# Design review of an antibody Fv against a DUF4351 protein

The target is a DUF4351 domain-containing protein from Halanaerobium saccharolyticum, and the sequence used may be one domain of it.

Target sequence: MREEGKLAGKKEGIREGFLDGRKEGKKEELIETIVRLTTKKLEINSLSPKLEEKLDNTELRTLKIIRDNLLTIESLEDLEEYLN

Starting Fv: VH: EVQLQESGPSLVKPSQTLSLTCSVTGDSVTSRSWSWIRKFPGNKLEYMGYISSSGDTLYHPSLKSRISITRDTSKNQHYLQLSSVTTEDTATYYCANRSLQYWGEGTLVTVSA VL: DIVLTQSPATLSVTPGDSVSLSCRASQSISELLHWYQQKSHESPRLLIKYSGLLLSGIPSRFSGSGSGTDFTLSINSVETEDFGMYFCQQSFQKLRTFGGGTKLEIK

Modelled complex:
């Protein structure tokens, strides 16, 4: 019942929005996947902080569209077109 | 918020070069790709091309020999040049970002002797 | 080039009617289809991106659907402010293309 040892580091007031946390975790994992696959495909080490911020502000539906069309992404400009 | 404004002549003579400026506010001209679109009489839209954040360009194949899209980072502007114009180039010209979410107000250019 | 065919060319309706506008692509474009409204003497206004994502500030009476080659823009209970031109646009290719448009006009 106490999960404190399992969930290191996230304890100020404990998770009140468990459902919100689950959606954010799903979005965060999708963003990490997009970053990993894009950087590998484009043969670069990382995305810029600005571009990662844009991904963080991108809606989940759009992130899924990016994932489903990764094969057509041949440049950072192709990725940026999806972003705000 | 990104805002775009076209400027340039409203009348150009056949065989001359059409030159338009897009002024960008709310973002850096090098932070995004920027597009030009035109609307012909009869409500047909044509995507003309873009300049990327890295300065690479893509142009509509039918315009490739006549079009140039460039930018000036110190003025935060990008430009359209279309050479050897004819009356068929009469249109309203828009600048926009690459995803075509942010559009300028458009400028009507008439090509006439 | 990817050709987008919009139909009908003109829709004449009375305010309060519900309508659907069609856009058909000459090849599959996934969900990379976007809808614009353009009123006289105004710039195109993006309504829906990626087939069904309604942009912030657009009335909820607008909706979009479709994937692959067949796409629909629906307006539930047309209001007088909705009259104007509607265009679809694809972003599957770097060379963007637009449909020929549908004019929504008052009957």
């Amino acid at each position: 019942m106490r999960e404190e040892g399992k969930l290191a580091g996230k304890k100020e007031g404990i998770r009140e929005g468990f459902l919100d946390g689950r959606k954010e975790g799903k979005k965060e994992e999708l963003i990490e996947t997009i970053v990993r696959l894009t950087t590998k495909k484009l043969e670069i080490n990382s995305l810029s902080p600005k571009l990662e911020e844009k991904l963080d502000n991108t809606e989940l539906r759009t992130l899924k569209i990016i994932r489903d069309n990764l094969l057509t992404i041949e440049s950072l400009e192709d990725l940026e077109e999806y972003l705000n | 918020e990104v805002q775009l404004q076209e400027s340039g002549p409203s009348l150009v003579k056949p065989s001359q070069t059409l030159s338009l400026t897009c002024s960008v506010t709310g973002d850096s001209v090098t932070s995004r790709s920027w597009s030009w679109i035109r609307k012909f009489p009869g409500n047909k839209l044509e995507y003309m091309g873009y300049i990327s954040s890295s300065g690479d360009t893509l142009y509509h194949p039918s315009l490739k020999s006549r079009i140039s899209i460039t930018r000036d980072t110190s003025k935060n502007q990008h430009y359209l040049q279309l050479s050897s114009v004819t009356t068929e180039d009469t249109a309203t010209y828009y600048c926009a970002n690459r995803s075509l979410q942010y559009w300028g107000e458009g400028t009507l250019v008439t090509v006439s002797a | 080039d990817i050709v987008l065919t919009q139909s009908p060319a003109t829709l004449s309706v009375t305010p309060g009617d519900s309508v659907s506008l069609s856009c058909r692509a000459s090849q599959s474009i996934s969900e990379l289809l976007h809808w614009y409204q353009q009123k006289s003497h105004e710039s195109p206004r993006l309504l829906i991106k990626y087939s069904g994502l309604l942009l912030s500030g657009i009335p909820s009476r607008f909706s979009g659907s479709g994937s692959g080659t067949d796409f629909t823009l629906s307006i539930n209970s047309v209001e007088t402010e909705d009259f104007g031109m509607y265009f679809c646009q694809q972003s599957f290719q770097k060379l963007r293309t637009f449909g020929g448009g549908t004019k929504l006009e008052i009957k």

The site is a mostly helical stretch between target E59 and N84. It includes R61, T62, I65, N69, T72 and Y82, along with the acidic E74, E77, D78, E80 and E81. Binder residues are marked heavy or light, and numbering runs sequentially along each chain. All structures and binding outcomes here are computed, not measured.

1. Light L32, which rests against target N69, changes to V, and light K94, which forms a salt bridge with target D78, changes to N. This variant is predicted to perform far worse than the starting design, which remains the incumbent. No reliable pose emerges. Losing the charge pair, shortening the leucine, or both could be responsible.

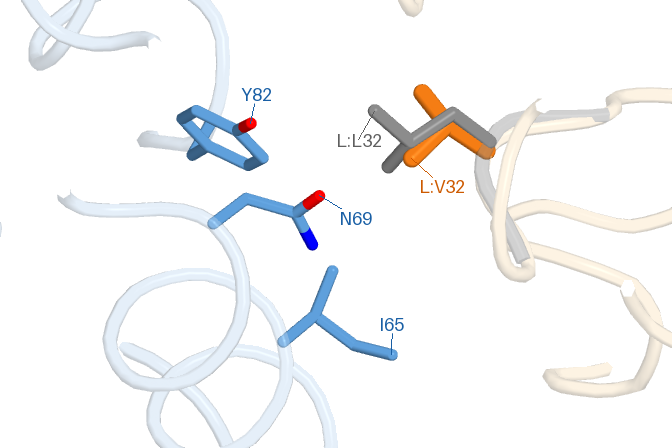
L to V at light position 32, laid onto the earlier design's pose, with the old side chain gray, the new one orange and target I65, N69 and Y82 blue. The close-ups each come from a single predicted structure, whose polar contacts are dashed; the description keeps to bonds found in a majority of the models.

2. The changes are S to T at heavy position 31, which has no steady contact, and S to Q at light position 91, which grazes target E81. The modelled hold is neither tighter nor looser, and the incumbent stays. Heavy T31 brushes target E80 and light Q91 lies against E81. These neutral contacts with acidic side chains seem to add little.

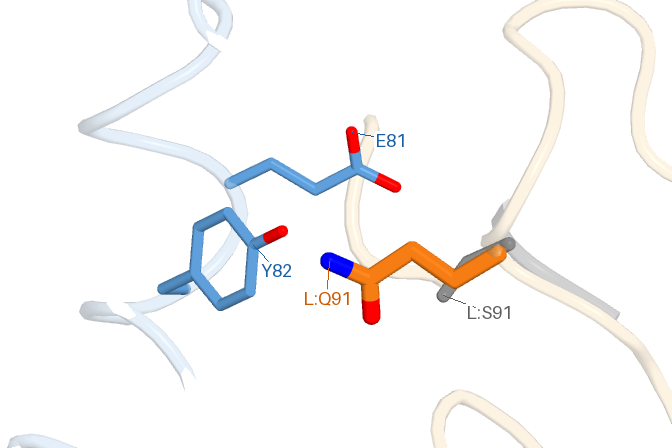
S to Q at light position 91, with target E81 and Y82.

3. S to K at heavy position 53 replaces a hydrogen-bond partner of target E77, and L to I at light position 53 alters a residue lying against target R61. Predicted binding improves, and this variant becomes the incumbent. Heavy K53 meets target E77 through packing and a backbone hydrogen bond, and forms a salt bridge with E80. Light I53 contacts target R61 and T62, while light G52 gains a backbone hydrogen bond to R61. Both the added charge pair and the fit of the branched isoleucine may contribute.

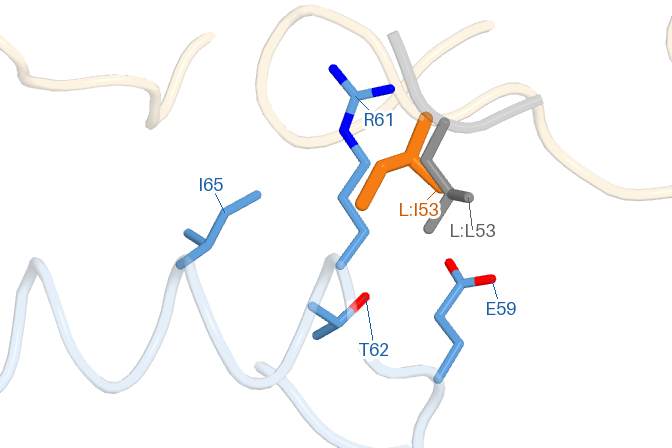
L to I at light position 53, with target E59, R61, T62 and I65.

4. This variant combines S to N at heavy position 99, which grazes target E81, with Y to R at light position 50, which packs against target I65 and Y82. It is predicted to perform far worse than the incumbent and is dropped. Its placement is too uncertain to read contacts from. A flexible, charged arginine plausibly suits that hydrophobic patch less than a ring does, though the heavy change may also matter.

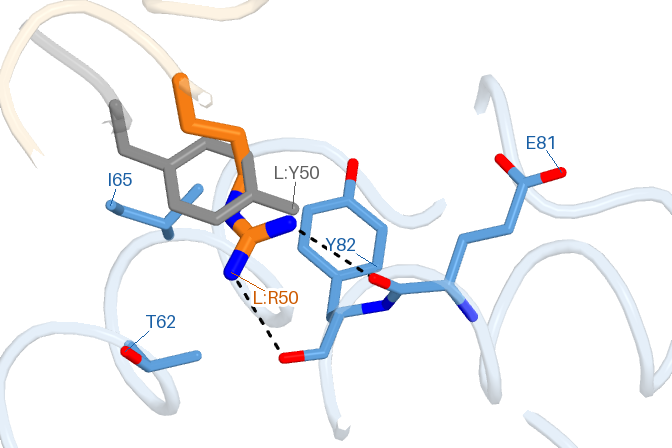
Y to R at light position 50, with target T62, I65, E81 and Y82.

5. Heavy S33, hydrogen-bonded to target E77, changes to G, and light Y50, against target I65 and Y82, changes to H. The computed hold is about the same, so neither change is kept. Heavy G33 makes a backbone hydrogen bond to target E77, and heavy R98 gains packing and a salt bridge there. Light H50 keeps the tyrosine's partners, suggesting that a smaller ring can serve.

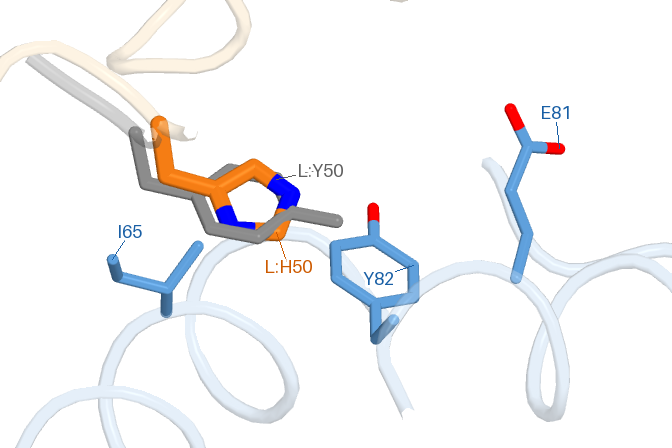
Y to H at light position 50, with target I65, E81 and Y82.

6. Y to R at light position 50, the ring against target I65 and Y82, now accompanies F to I at light position 92, which brushes target T72. Binding is expected to deteriorate sharply, and the incumbent stands. The variant finds no dependable pose. Light R50 is shared with variant 4 and is the likeliest cause, although it is never tested alone.

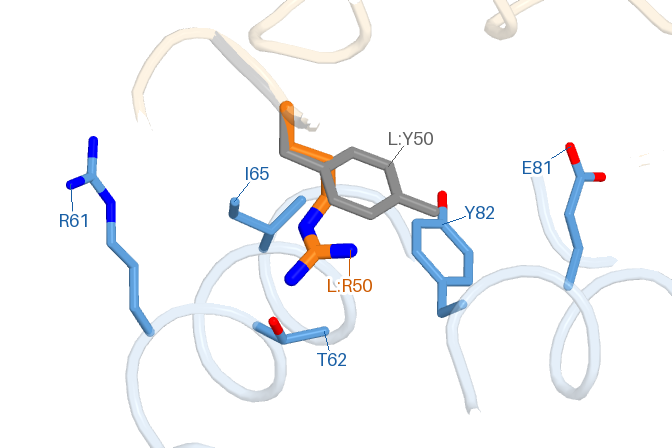
Y to R at light position 50, laid onto the earlier design's pose, with target R61, T62, I65, E81 and Y82.

7. The changes are L to F at light position 32, which contacts target N69 and Y82, and R to Q at light position 96, which pairs with target E81. The variant is predicted to fare far worse than the incumbent and is set aside. No trustworthy pose results. Phenylalanine may crowd the space that leucine fills, and neutral glutamine cannot keep the salt bridge.

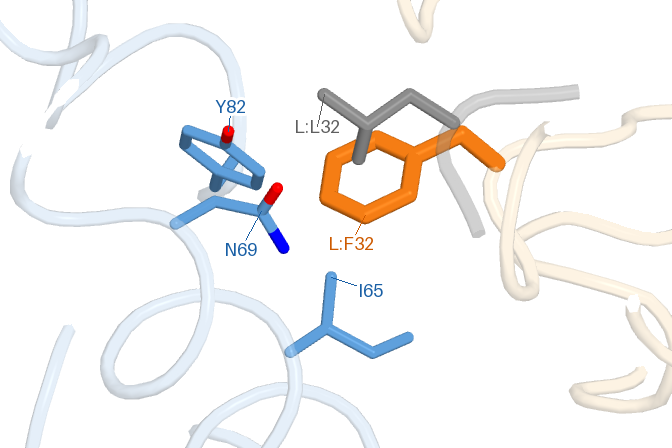
L to F at light position 32, with target I65, N69 and Y82.

8. S to P at heavy position 99, in marginal contact with target E81, comes with E to Q at light position 31, whose negative charge sits near target D68. The modelled hold is tighter, making this the incumbent. Heavy P99 packs against target E81, light Q31 brushes I65, and heavy R98 gains a salt bridge to E77. Glutamine probably relieves repulsion, and proline may steady the heavy CDR3 loop, but their shares cannot be separated.

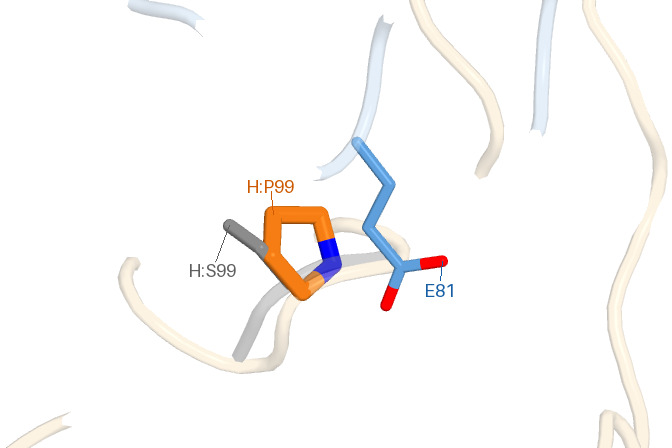
S to P at heavy position 99, with target E81.

9. Heavy R98, which forms salt bridges with target E77, D78 and E81, changes to K, and light F92, resting on target T72, changes to Y. Predicted binding persists essentially unchanged, and the incumbent stays. Heavy K98 keeps the bridges to target D78 and E81, while light Y92 only skims N69 and T72. Positive charge appears to matter more at heavy position 98 than arginine's exact shape.

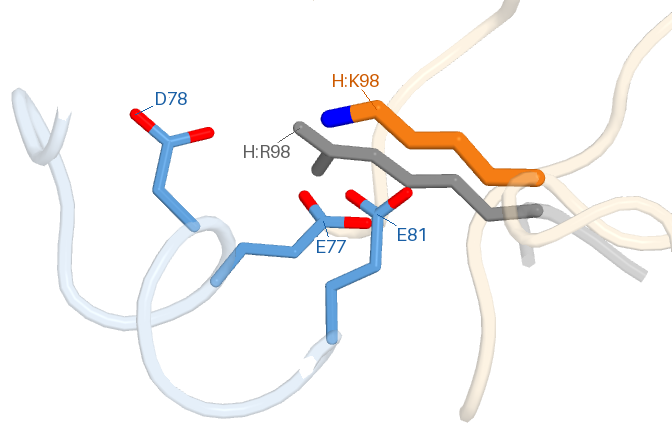
R to K at heavy position 98, with target E77, D78 and E81.

10. This variant pairs R to Q at heavy position 32, which has no steady contact, with R to K at light position 96, which bridges to target E81. It is predicted to perform better than the incumbent and replaces it. Heavy Q32 still makes no lasting contact, and light K96 keeps the same bridge. The contacts do not explain the gain.

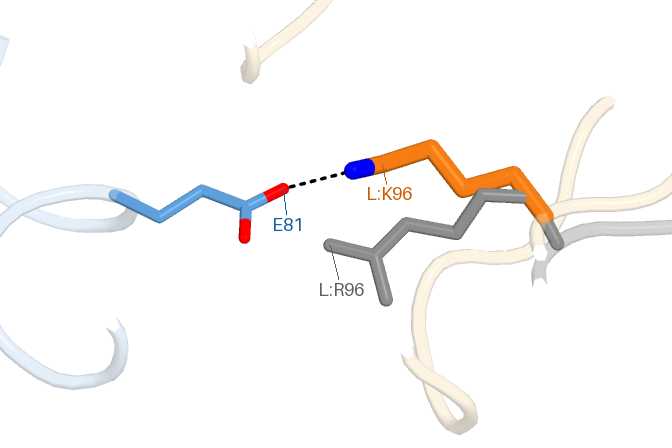
R to K at light position 96, with target E81.

11. The changes are S to Y at heavy position 33, hydrogen-bonded to target E77, and K to N at light position 94, which bridges to target E74 and D78. The computed hold is looser, and both are discarded. Heavy Y33 lies against target E77 without the hydrogen bond, light N94 scarcely reaches D78, and heavy P99 loses its packing on E81. Together with variant 1, this suggests that the charge of light K94 is valuable.

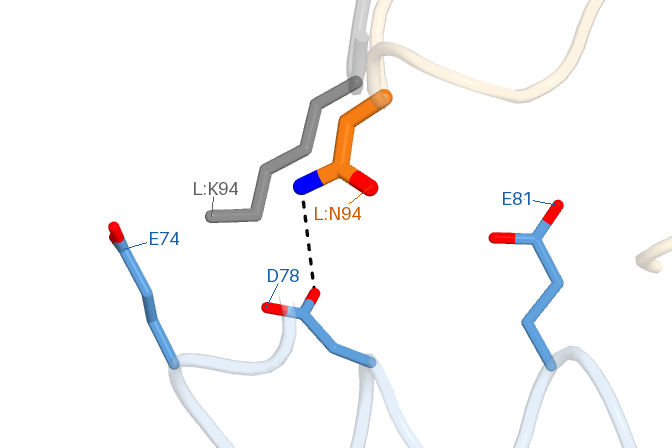
K to N at light position 94, with target E74, D78 and E81.

12. Two starting residues return: I to L at light position 53, against target R61, and K to R at light position 96, paired with target E81. Binding is expected to deteriorate, so the incumbent stands. Light R96 keeps the bridge, but light L53 only grazes target E59, R61 and T62, and light G52 loses its backbone hydrogen bond to R61. Isoleucine may seat this loop better, though light K96 also belongs to an earlier gain.

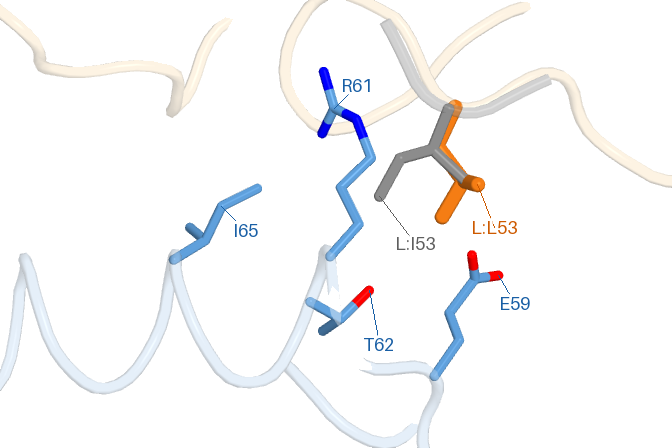
I to L at light position 53, with target E59, R61, T62 and I65.

13. Heavy R98, bridging to target D78 and E81, changes to Y, and heavy Y102, without steady contact, changes to Q. The variant is predicted to perform worse than the incumbent and is not kept. Heavy Y98 retains only packing against target E81, and heavy Q102 makes no stable contact. Light I53 gains contact with target T62, apparently too little to offset the lost salt bridges.

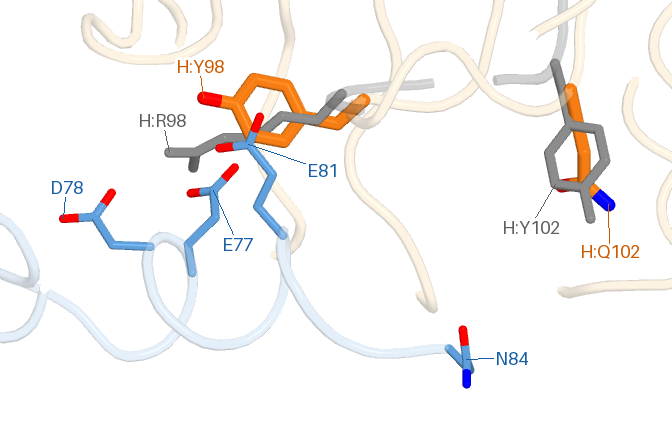
R to Y at heavy position 98 and Y to Q at heavy position 102, with target E77, D78, E81 and N84.

14. R to L at heavy position 98, the partner of target D78 and E81, joins I to V at light position 53, against target R61. The modelled hold is looser, and the incumbent remains. Heavy L98 packs against target E81, and light V53 still meets R61. Heavy S54 gains hydrogen bonding to target E77 and light K49 a bridge to E59. However, heavy S33 loses its hydrogen bond to target E77, and heavy K53 and P99 lose their packing. The missing positive charge is again the likely cost.

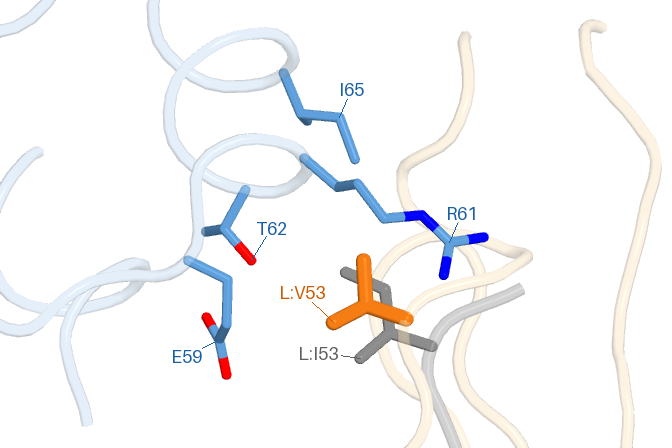
I to V at light position 53, with target E59, R61, T62 and I65.

15. The changes are S to D at heavy position 33, hydrogen-bonded to target E77, and Y to W at heavy position 102, which lacks steady contact. Predicted binding is about unchanged, and neither is adopted. Heavy D33 rests against target E77, heavy K53 loses its backbone hydrogen bond there, and heavy W102 finds no regular partner. The contacts leave unclear why an acid is tolerated beside another acid.

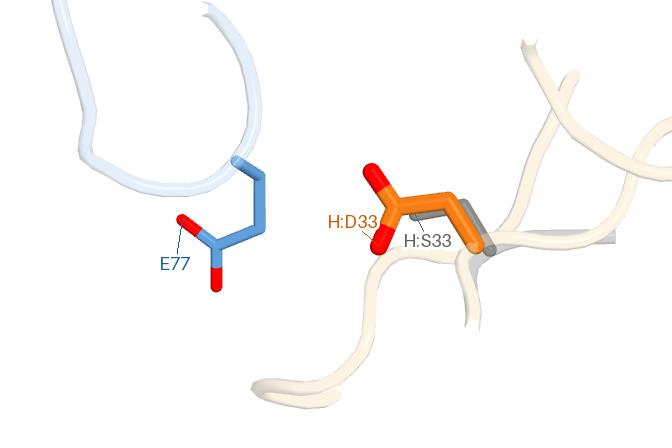
S to D at heavy position 33, with target E77.

16. Heavy S52, which brushes target E77, changes to H, and heavy R98, paired with target D78 and E81, changes to N. The variant is predicted to perform worse than the incumbent and is dropped. Heavy H52 packs against target E77 and hydrogen-bonds to E80, and heavy Y50 also engages E77, while heavy S33 and K53 lose their contacts with it. Heavy N98 hardly reaches target E81. The new polar contacts seem unable to replace the salt bridges.

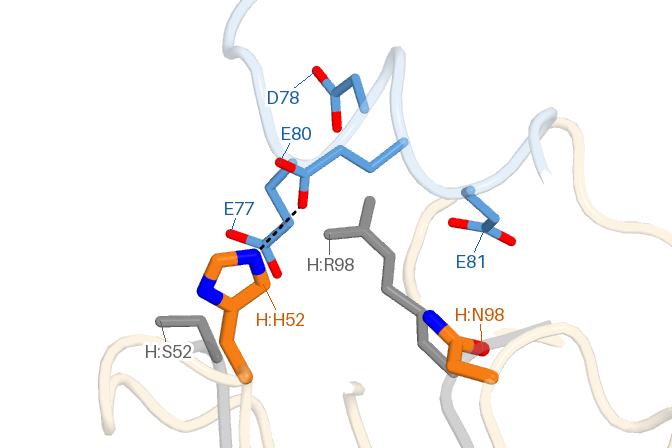
R to N at heavy position 98 and S to H at heavy position 52, with target E77, D78, E80 and E81.

The best design is variant 10, which differs from the start by heavy Q32, K53 and P99 and light Q31, I53 and K96. It is predicted to bind far better than the starting Fv, with moderate confidence in the modelled interface.

Final Fv: VH: EVQLQESGPSLVKPSQTLSLTCSVTGDSVTSQSWSWIRKFPGNKLEYMGYISKSGDTLYHPSLKSRISITRDTSKNQHYLQLSSVTTEDTATYYCANRPLQYWGEGTLVTVSA VL: DIVLTQSPATLSVTPGDSVSLSCRASQSISQLLHWYQQKSHESPRLLIKYSGILLSGIPSRFSGSGSGTDFTLSINSVETEDFGMYFCQQSFQKLKTFGGGTKLEIK

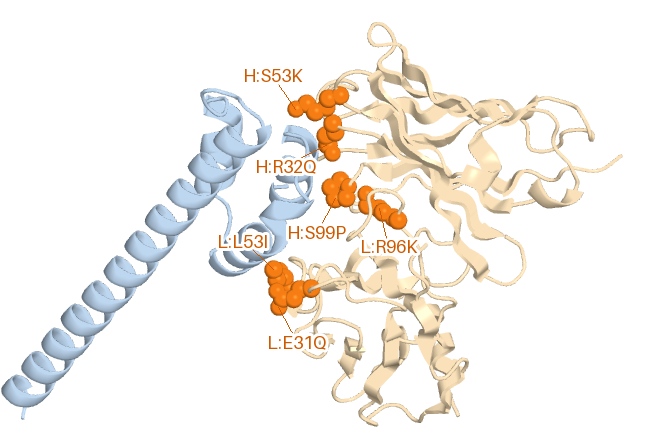
The whole final complex, with the target pale blue, the binder pale orange and side chains that differ from the start as orange spheres.

The predictions favor positive charges facing the target's acidic residues: heavy K53 at E80, heavy R98 or K98 at D78 and E81, light K94 at E74 and D78, and light K96 at E81. Beside these, they favor a ring, Y or H, at light position 50 against target I65 and Y82, leucine at light position 32 against N69 and Y82, and isoleucine at light position 53 against R61. Proline at heavy position 99 and neutral glutamine at light position 31 are favored as a pair.

Every variant carries two changes, so these preferences for single positions are inferences. The clearest things to avoid are an uncharged residue at heavy position 98 or light position 94, and arginine at light position 50. Resizing light L32 or neutralizing light position 96 also looks risky, and extra neutral contacts are not predicted to make up for lost charge pairing with target D78 and E81.